# Designing a minibinder for a nuclear transport factor 2 family protein

The target is a nuclear transport factor 2 family protein from Pseudomonadota.

Target sequence: MNTLNLPEPIAAYFAAEHDPEALAHCFAPQAVMKDDGHTHTGIDAIKAFMAEASAKYRATSVPFAIEREDSFQFVRANVTGNFPGSPVALAYRFRLERGLIASLEITA

Starting binder: MERKRLFELKYKNKKGKPVEIEFYKEVDPDEEDDEVLSKEIRDFLRNIIVYSISDERLDKLVEKVKKKIRQ

Folding the sequences together gives this model.
């Protein structure tokens, strides 16, 4: 079975979607995550947000496309979860530094 | 019958910078109508390409995908 060739921290992000401790290892210490107009800075804030989102939506994200330019990685994923409008294709704008996620913005 | 296939493409954006794309797409290997196939591929690529791409370069990407499907 062929799979997308995702950079390691991005592959780990999607694999650890419901595991906040494993998820924290994907991010740089001062990483910024933006989702739905809200900004979460630093590993502790990101972990708390992801744990809350997991508990509320229990979403499953399946990447199907990646576009690469320099340090930016743009991923499209089909997201299924407990929310109105599921399933939806979301866009993930990752910026990588030294093998870790330095920033992530999630949009529709 | 459609099958998911992995595609890898490269193009230059409007600023001339190289961009790499990798994606899965369901393909119908029995689709015989060239215009139908071209439209399906073009619409899909527009949906996943983040950077500005010229119509000329998009058309070239469409032809590359069609060639891979036919092989």
């Amino acid at each position: 079975m062929n799979t997308l060739n995702l950079p390691e921290p991005i592959a780990a992000y999607f694999a650890a979607e419901h595991d906040p401790e494993a998820l924290a290892h994907c991010f740089a210490p001062q990483a910024v995550m933006k989702d739905d107009g809200h900004t979460h800075t630093g590993i502790d804030a990101i972990k708390a947000f992801m744990a809350e989102a997991s508990a509320k939506y229990r979403a499953t994200s399946v990447p199907f496309a990646i576009e690469r330019e320099d340090s930016f990685q743009f991923v499209r994923a089909n997201v299924t979860g407990n929310f109105p409008g599921s399933p939806v294709a979301l866009a993930y704008r990752f910026r990588l530094e030294r093998g870790l996620i330095a920033s992530l913005e999630i949009t529709a | 019958m459609e099958r998911k296939r992995l595609f890898e493409l490269k193009y230059k954006n409007k600023k001339g910078k190289p961009v790499e794309i990798e994606f899965y797409k369901e393909v119908d290997p029995d689709e015989e109508d060239d215009e139908v196939l071209s439209k399906e591929i073009r619409d899909f690529l527009r949906n996943i390409i983040v950077y500005s791409i010229s119509d000329e370069r998009l058309d070239k990407l469409v032809e590359k995908v069609k060639k891979k499907i036919r092989q």

Every structure and every effect on binding described here comes from computation, not experiment.

## The interface around the target's Arg68 and Glu69

Problem: What happens when the binder changes Asn13 to Leu and Tyr51 to Glu?

Solution: Predicted affinity falls sharply, and the variant has no reliable pose. Both original residues hydrogen-bond to the target's Glu69, and Tyr51 also rests against Glu67 and Phe74. Leucine cannot make that bond, and glutamate brings negative charge to an acidic patch, so either could be responsible.

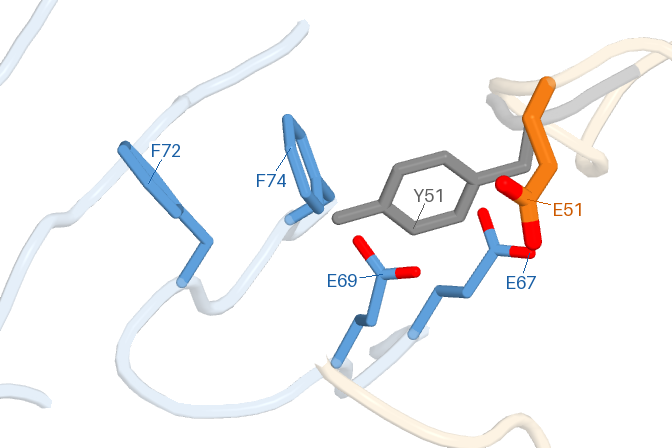
Tyr51 to Glu, overlaid on the earlier pose near Glu67, Glu69 and Phe74, with the old side chain gray, the new one orange and target residues blue. Throughout, dashed lines are the polar contacts of just the one model drawn; some don't hold up in repeat predictions, and the text doesn't count them.

Problem: What about Glu20 to Leu, in the binder's second strand?

Solution: This is predicted to weaken binding greatly, leaving no dependable pose. Glu20 pairs with the target's Arg68 through its backbone, which leucine could also do, so the contacts do not explain the loss.

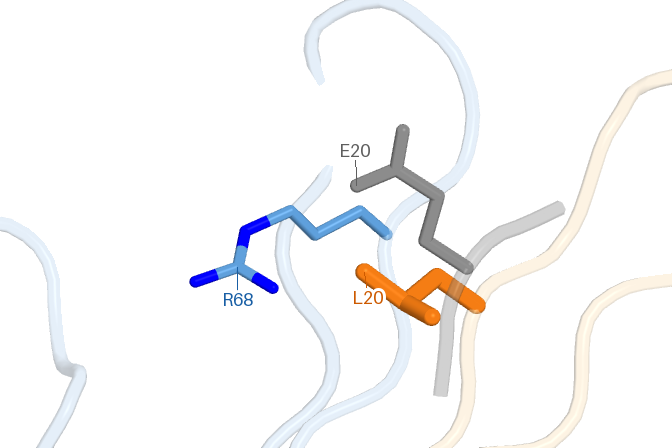
Glu20 to Leu beside the target's Arg68.

Problem: How does the binder respond to Asn13 to Met with Val19 to Phe?

Solution: Predicted affinity drops steeply, again without a trustworthy pose. Methionine gives up Asn13's hydrogen bond to the target's Glu69, while phenylalanine may be too bulky where Val19 meets Glu67 and Glu69.

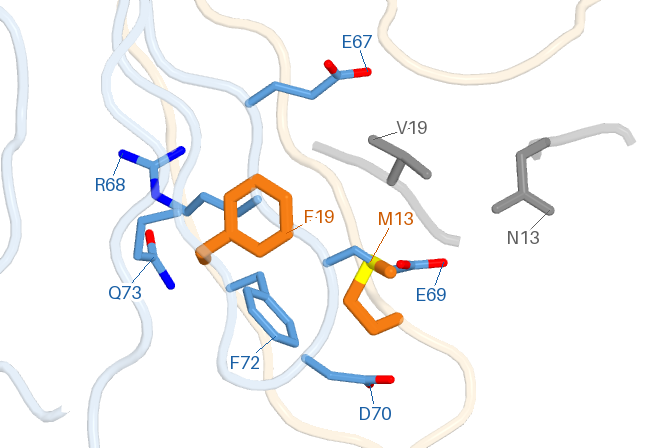
Asn13 to Met and Val19 to Phe, overlaid on the earlier pose near the target's Glu67 and Glu69.

Problem: What follows from changing the binder's Glu20 to Arg and Ile21 to Asn?

Solution: Predicted affinity falls. Arg20 keeps the backbone pairing but puts positive charge near the target's Arg68, a plausible penalty. Asn21 adds a hydrogen bond to the target's Glu67, which Ile21 only packs against, while the binder's Tyr51 loses its packing there.

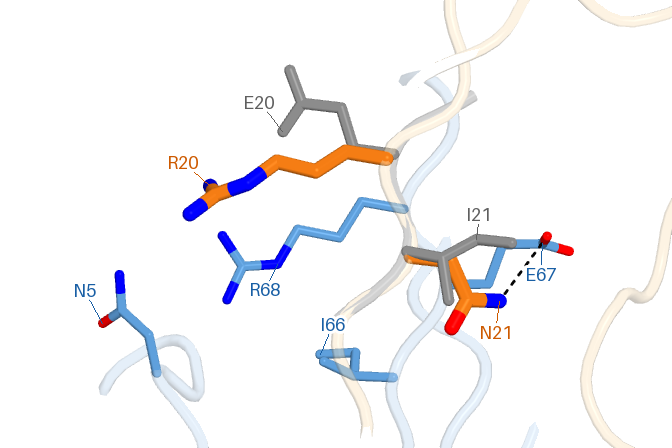
Glu20 to Arg and Ile21 to Asn near the target's Glu67 and Arg68.

## The binder's second strand

Problem: What do Glu22 to Ile and Phe23 to Leu do in this strand?

Solution: Together they are predicted to weaken binding severely, and no convincing pose emerges. Isoleucine cannot reproduce Glu22's salt bridge to the target's Arg68 or its hydrogen bond to the Asn5 backbone. Leucine also offers the target's Ala65 less surface than Phe23 does.

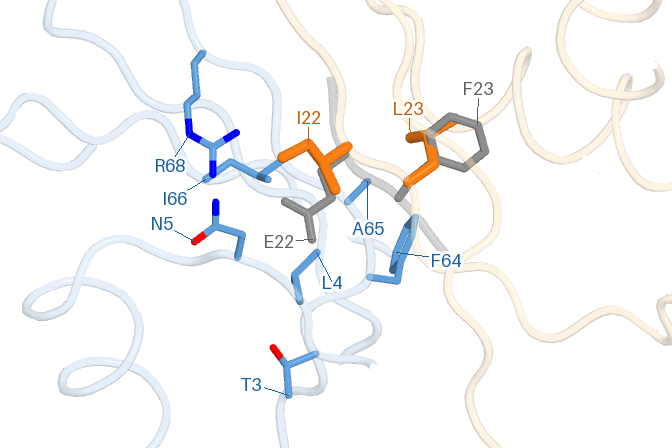
Glu22 to Ile and Phe23 to Leu near the target's Asn5, Ala65 and Arg68.

Problem: And the binder's Phe23 to Gly, on its own?

Solution: Predicted affinity falls. The ring covers the target's Ala65, whereas glycine only grazes Leu4, Phe64 and Ala65. Lost packing and a floppier strand probably outweigh a new contact between the binder's Val50 and the target's Glu67.

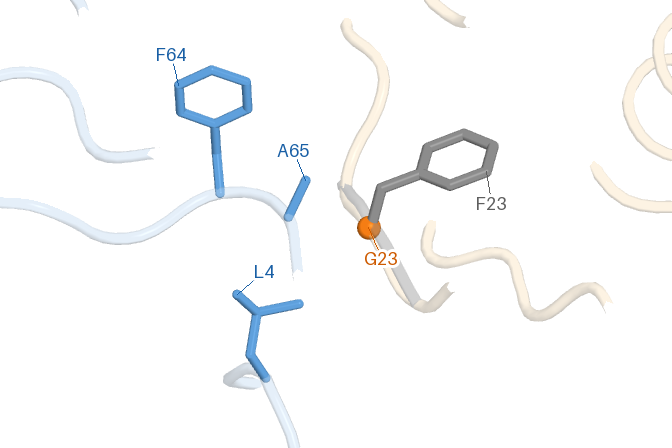
Phe23 to Gly beside the target's Leu4, Phe64 and Ala65.

Problem: What if the binder changes Glu22 to Asp?

Solution: Predicted affinity rises, making this variant the best design so far. Aspartate keeps the backbone pairing with the target's Ile66 and the salt bridge to Arg68, but trades contacts with Leu4 and Asn5 for packing on Ile66. The shorter side chain may hold the same charge with less flexibility.

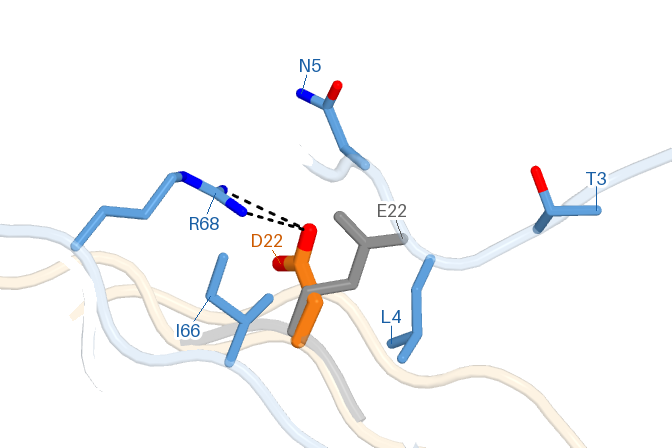
Glu22 to Asp among the target's Leu4, Asn5, Ile66 and Arg68.

## The binder's loop and the paired strands

Problem: How does the binder fare with Asp22 to Asn and Tyr51 to Arg?

Solution: Predicted affinity falls far below that of the best design so far, with no reliable pose. Neutral asparagine cannot form the salt bridge to the target's Arg68, and arginine removes the ring lying against Glu67, Glu69 and Phe74. Their effects cannot be separated.

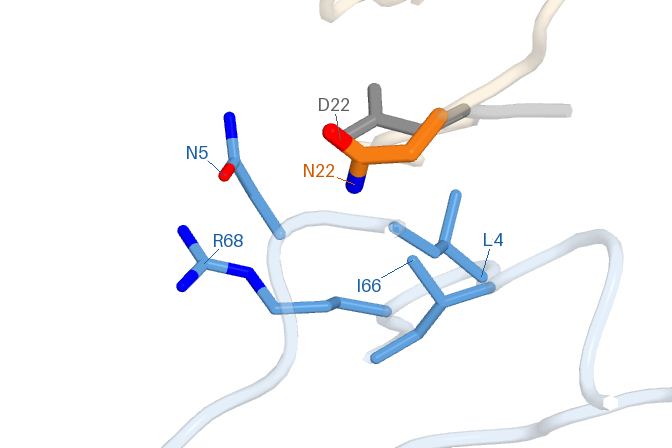
Asp22 to Asn near the target's Ile66 and Arg68.

Problem: What does Val50 to Phe do in the binder's loop?

Solution: Predicted affinity holds about level, so valine stays. Both residues make a backbone hydrogen bond to the target's Glu67 and pack against Phe74. The ring also reaches Arg93, to no evident benefit.

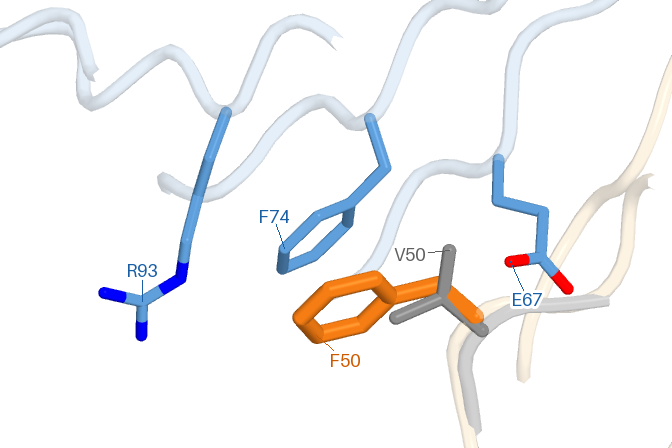
Val50 to Phe near the target's Glu67, Phe74 and Arg93.

Problem: What comes of the binder's Glu20 to Thr with Tyr24 to Met?

Solution: Predicted binding is essentially unchanged, and neither replacement is kept. In the best design so far, Glu20 has a salt bridge to the target's Arg68, which threonine loses. Met24 touches the target's Asn2 and Thr3 but gives up Tyr24's contacts with Leu4 and packing on Phe64. Both positions retain their backbone pairing, which may help explain the tolerance.

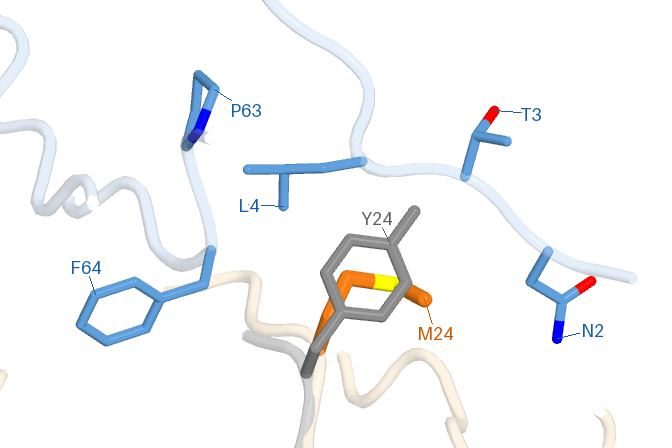
Tyr24 to Met near the target's Asn2, Thr3, Leu4 and Phe64.

Problem: What about the binder's Leu6 to Arg with Glu20 to Lys?

Solution: The pair is predicted to weaken binding. Leu6, in the first strand, packs against the target's Asn2, Thr3 and Leu4, while arginine merely brushes Thr3 and Asn5. The salt bridges from binder positions 20 and 22 to the target's Arg68 both disappear, and the binder's Tyr24 loses contacts too.

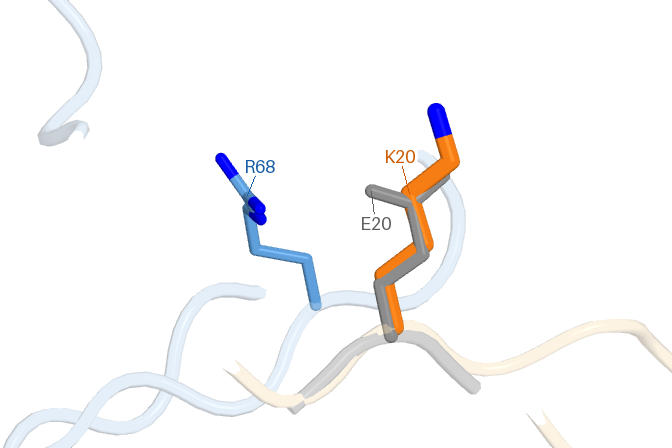
Glu20 to Lys beside the target's Arg68.

Problem: What happens when the binder's only replacement is Glu20 to Ser?

Solution: Predicted affinity plunges, and the pose becomes uncertain. Serine cannot form the salt bridge to the target's Arg68, but neither can threonine, which is tolerated alongside Met24. Serine's weaker preference for strands may contribute.

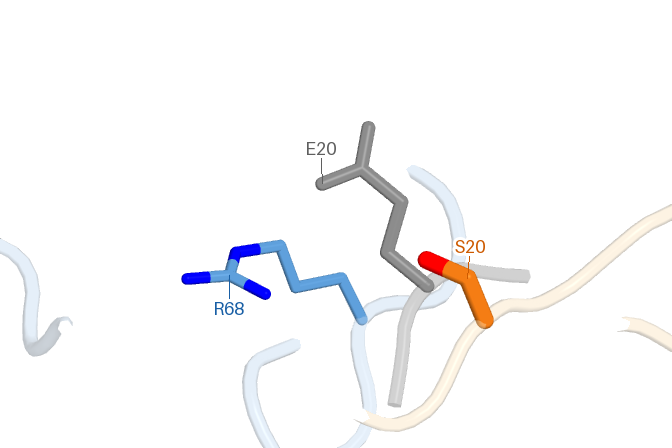
Glu20 to Ser beside the target's Arg68.

Problem: What if the binder combines Val50 to Phe with Tyr51 to Ser?

Solution: This is predicted to strengthen binding, and both replacements enter the best design so far. Phe50 now packs against the target's Arg76 and Ala91 as well as Phe74. Ser51 sheds tyrosine's packing, keeps a hydrogen bond to the target's Glu69 and adds a backbone bond to Glu67. Since Phe50 alone makes little difference, serine appears to matter, perhaps by letting the neighboring ring settle differently.

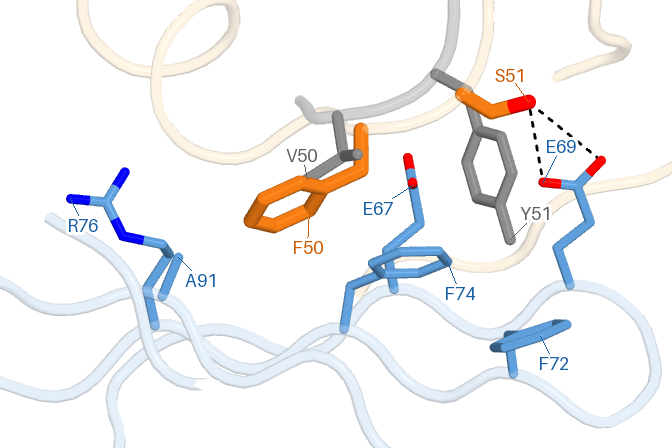
Val50 to Phe and Tyr51 to Ser near the target's Glu67, Glu69, Phe74, Arg76 and Ala91.

## Along the target's strand from Phe64 to Glu69

Problem: How do the binder's Glu20 to Ile and Phe23 to Tyr play out?

Solution: Predicted affinity falls a long way. Ile20 packs against the target's Arg68 without a salt bridge, although the binder's Glu8 picks one up. Tyr23 covers the target's Ala65 as phenylalanine does. These modest shifts leave the size of the loss unexplained.

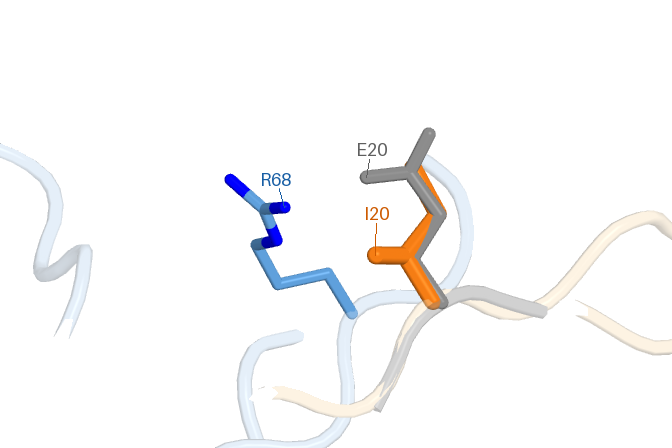
Glu20 to Ile beside the target's Arg68.

Problem: What is the effect of the binder's Asp22 to Glu with Phe50 to Pro?

Solution: The variant is predicted to weaken binding markedly. Glu22 returns to its original contacts, already the less favored arrangement. Proline lacks a backbone NH, and position 50 loses its hydrogen bond to the target's Glu67 and its packing on Arg76 and Ala91. The binder's Ser51 also loses both hydrogen bonds, suggesting a disturbed loop.

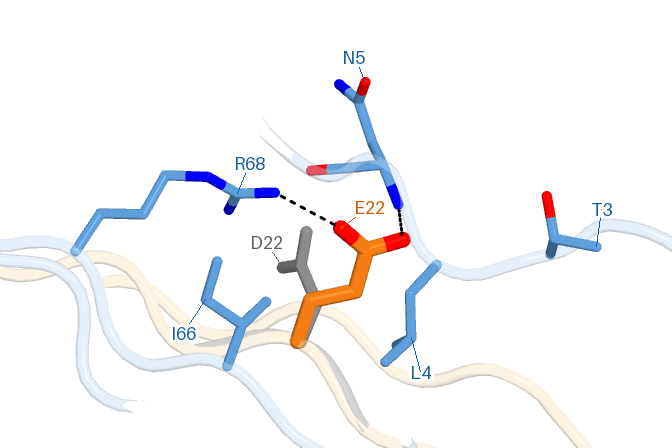
Asp22 to Glu near the target's Asn5, Ile66 and Arg68.

Problem: What results from the binder's Tyr24 to Leu with Asp33 to Thr?

Solution: Predicted affinity rises, and this becomes the best design so far. Leu24 keeps the backbone pairing with the target's Phe64 and packs against Asn2, Thr3 and Leu4, though tyrosine's side-chain hydrogen bonds and Phe64 packing go. The binder's Lys4 gains a backbone bond to the target's Asn2. Loop position 33 makes no lasting target contact either way, but neither replacement can be credited alone.

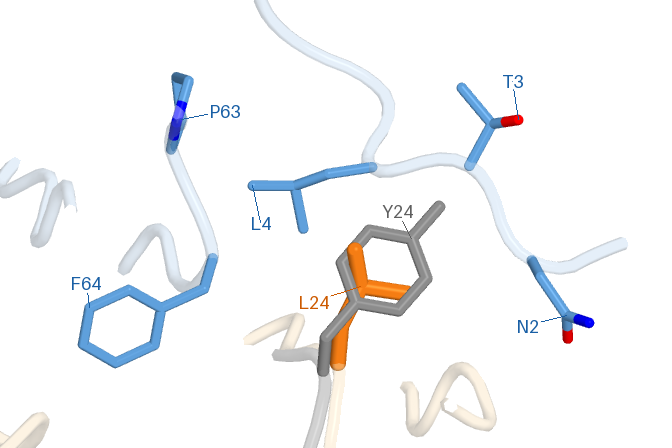
Tyr24 to Leu near the target's Asn2, Thr3, Leu4 and Phe64.

Problem: What about the binder's Glu20 to Arg with Ile49 to Phe?

Solution: Predicted affinity falls heavily. Arg20 turns a salt bridge with the target's Arg68 into a meeting of like charges, a likely cost. Loop position 49 only skims the target's Glu67 with either side chain, and an extra bond from the binder's Ser51 to Glu67 does not compensate.

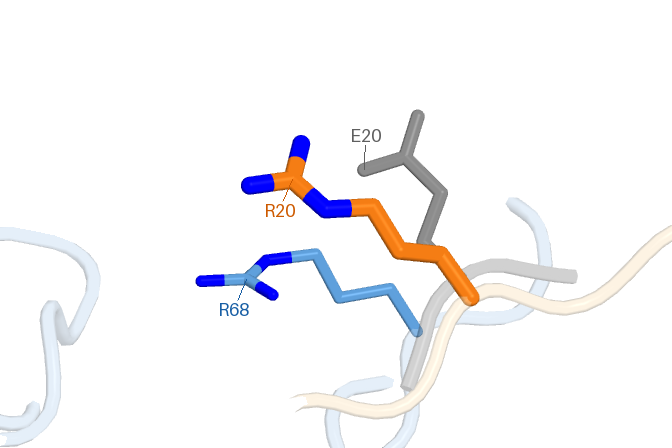
Glu20 to Arg beside the target's Arg68.

## What this target wants

The best design overall carries Glu22 to Asp, Tyr24 to Leu, Asp33 to Thr, Val50 to Phe and Tyr51 to Ser. It is predicted to bind far more strongly than the starting binder, with a confidently modelled interface.

Final binder: MERKRLFELKYKNKKGKPVEIDFLKEVDPDEETDEVLSKEIRDFLRNIIFSSISDERLDKLVEKVKKKIRQ

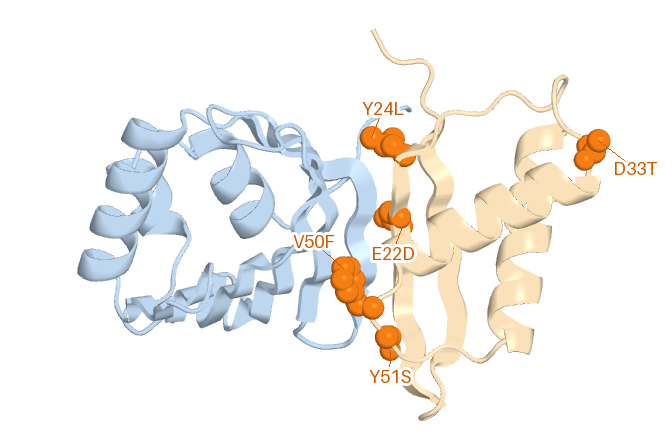
The final complex, with the target pale blue, the binder pale orange and side chains that differ from the start as orange spheres.

The predictions favor a binder strand whose positions 20, 22 and 24 pair through the backbone with the target's Arg68, Ile66 and Phe64. Along it, they favor acidic Glu20 and Asp22 facing Arg68, Phe23 over Ala65, and a hydrophobic residue such as Leu24 against the target's N-terminus.

In the binder's loop, the preferred combination is aromatic Phe50, against the target's Phe74, Arg76 and Ala91, beside small, polar Ser51. Both bond to the target's Glu67 through their backbones, while the binder's Ser51 and Asn13 hydrogen-bond to Glu69.

The predictions argue against leucine or serine at binder position 20 and glycine at 23. Less certainly, because these appear only in paired replacements, they also disfavor positive charge at 20, an uncharged residue at 22, a nonpolar one at 13, proline at 50 and a charged residue at 51.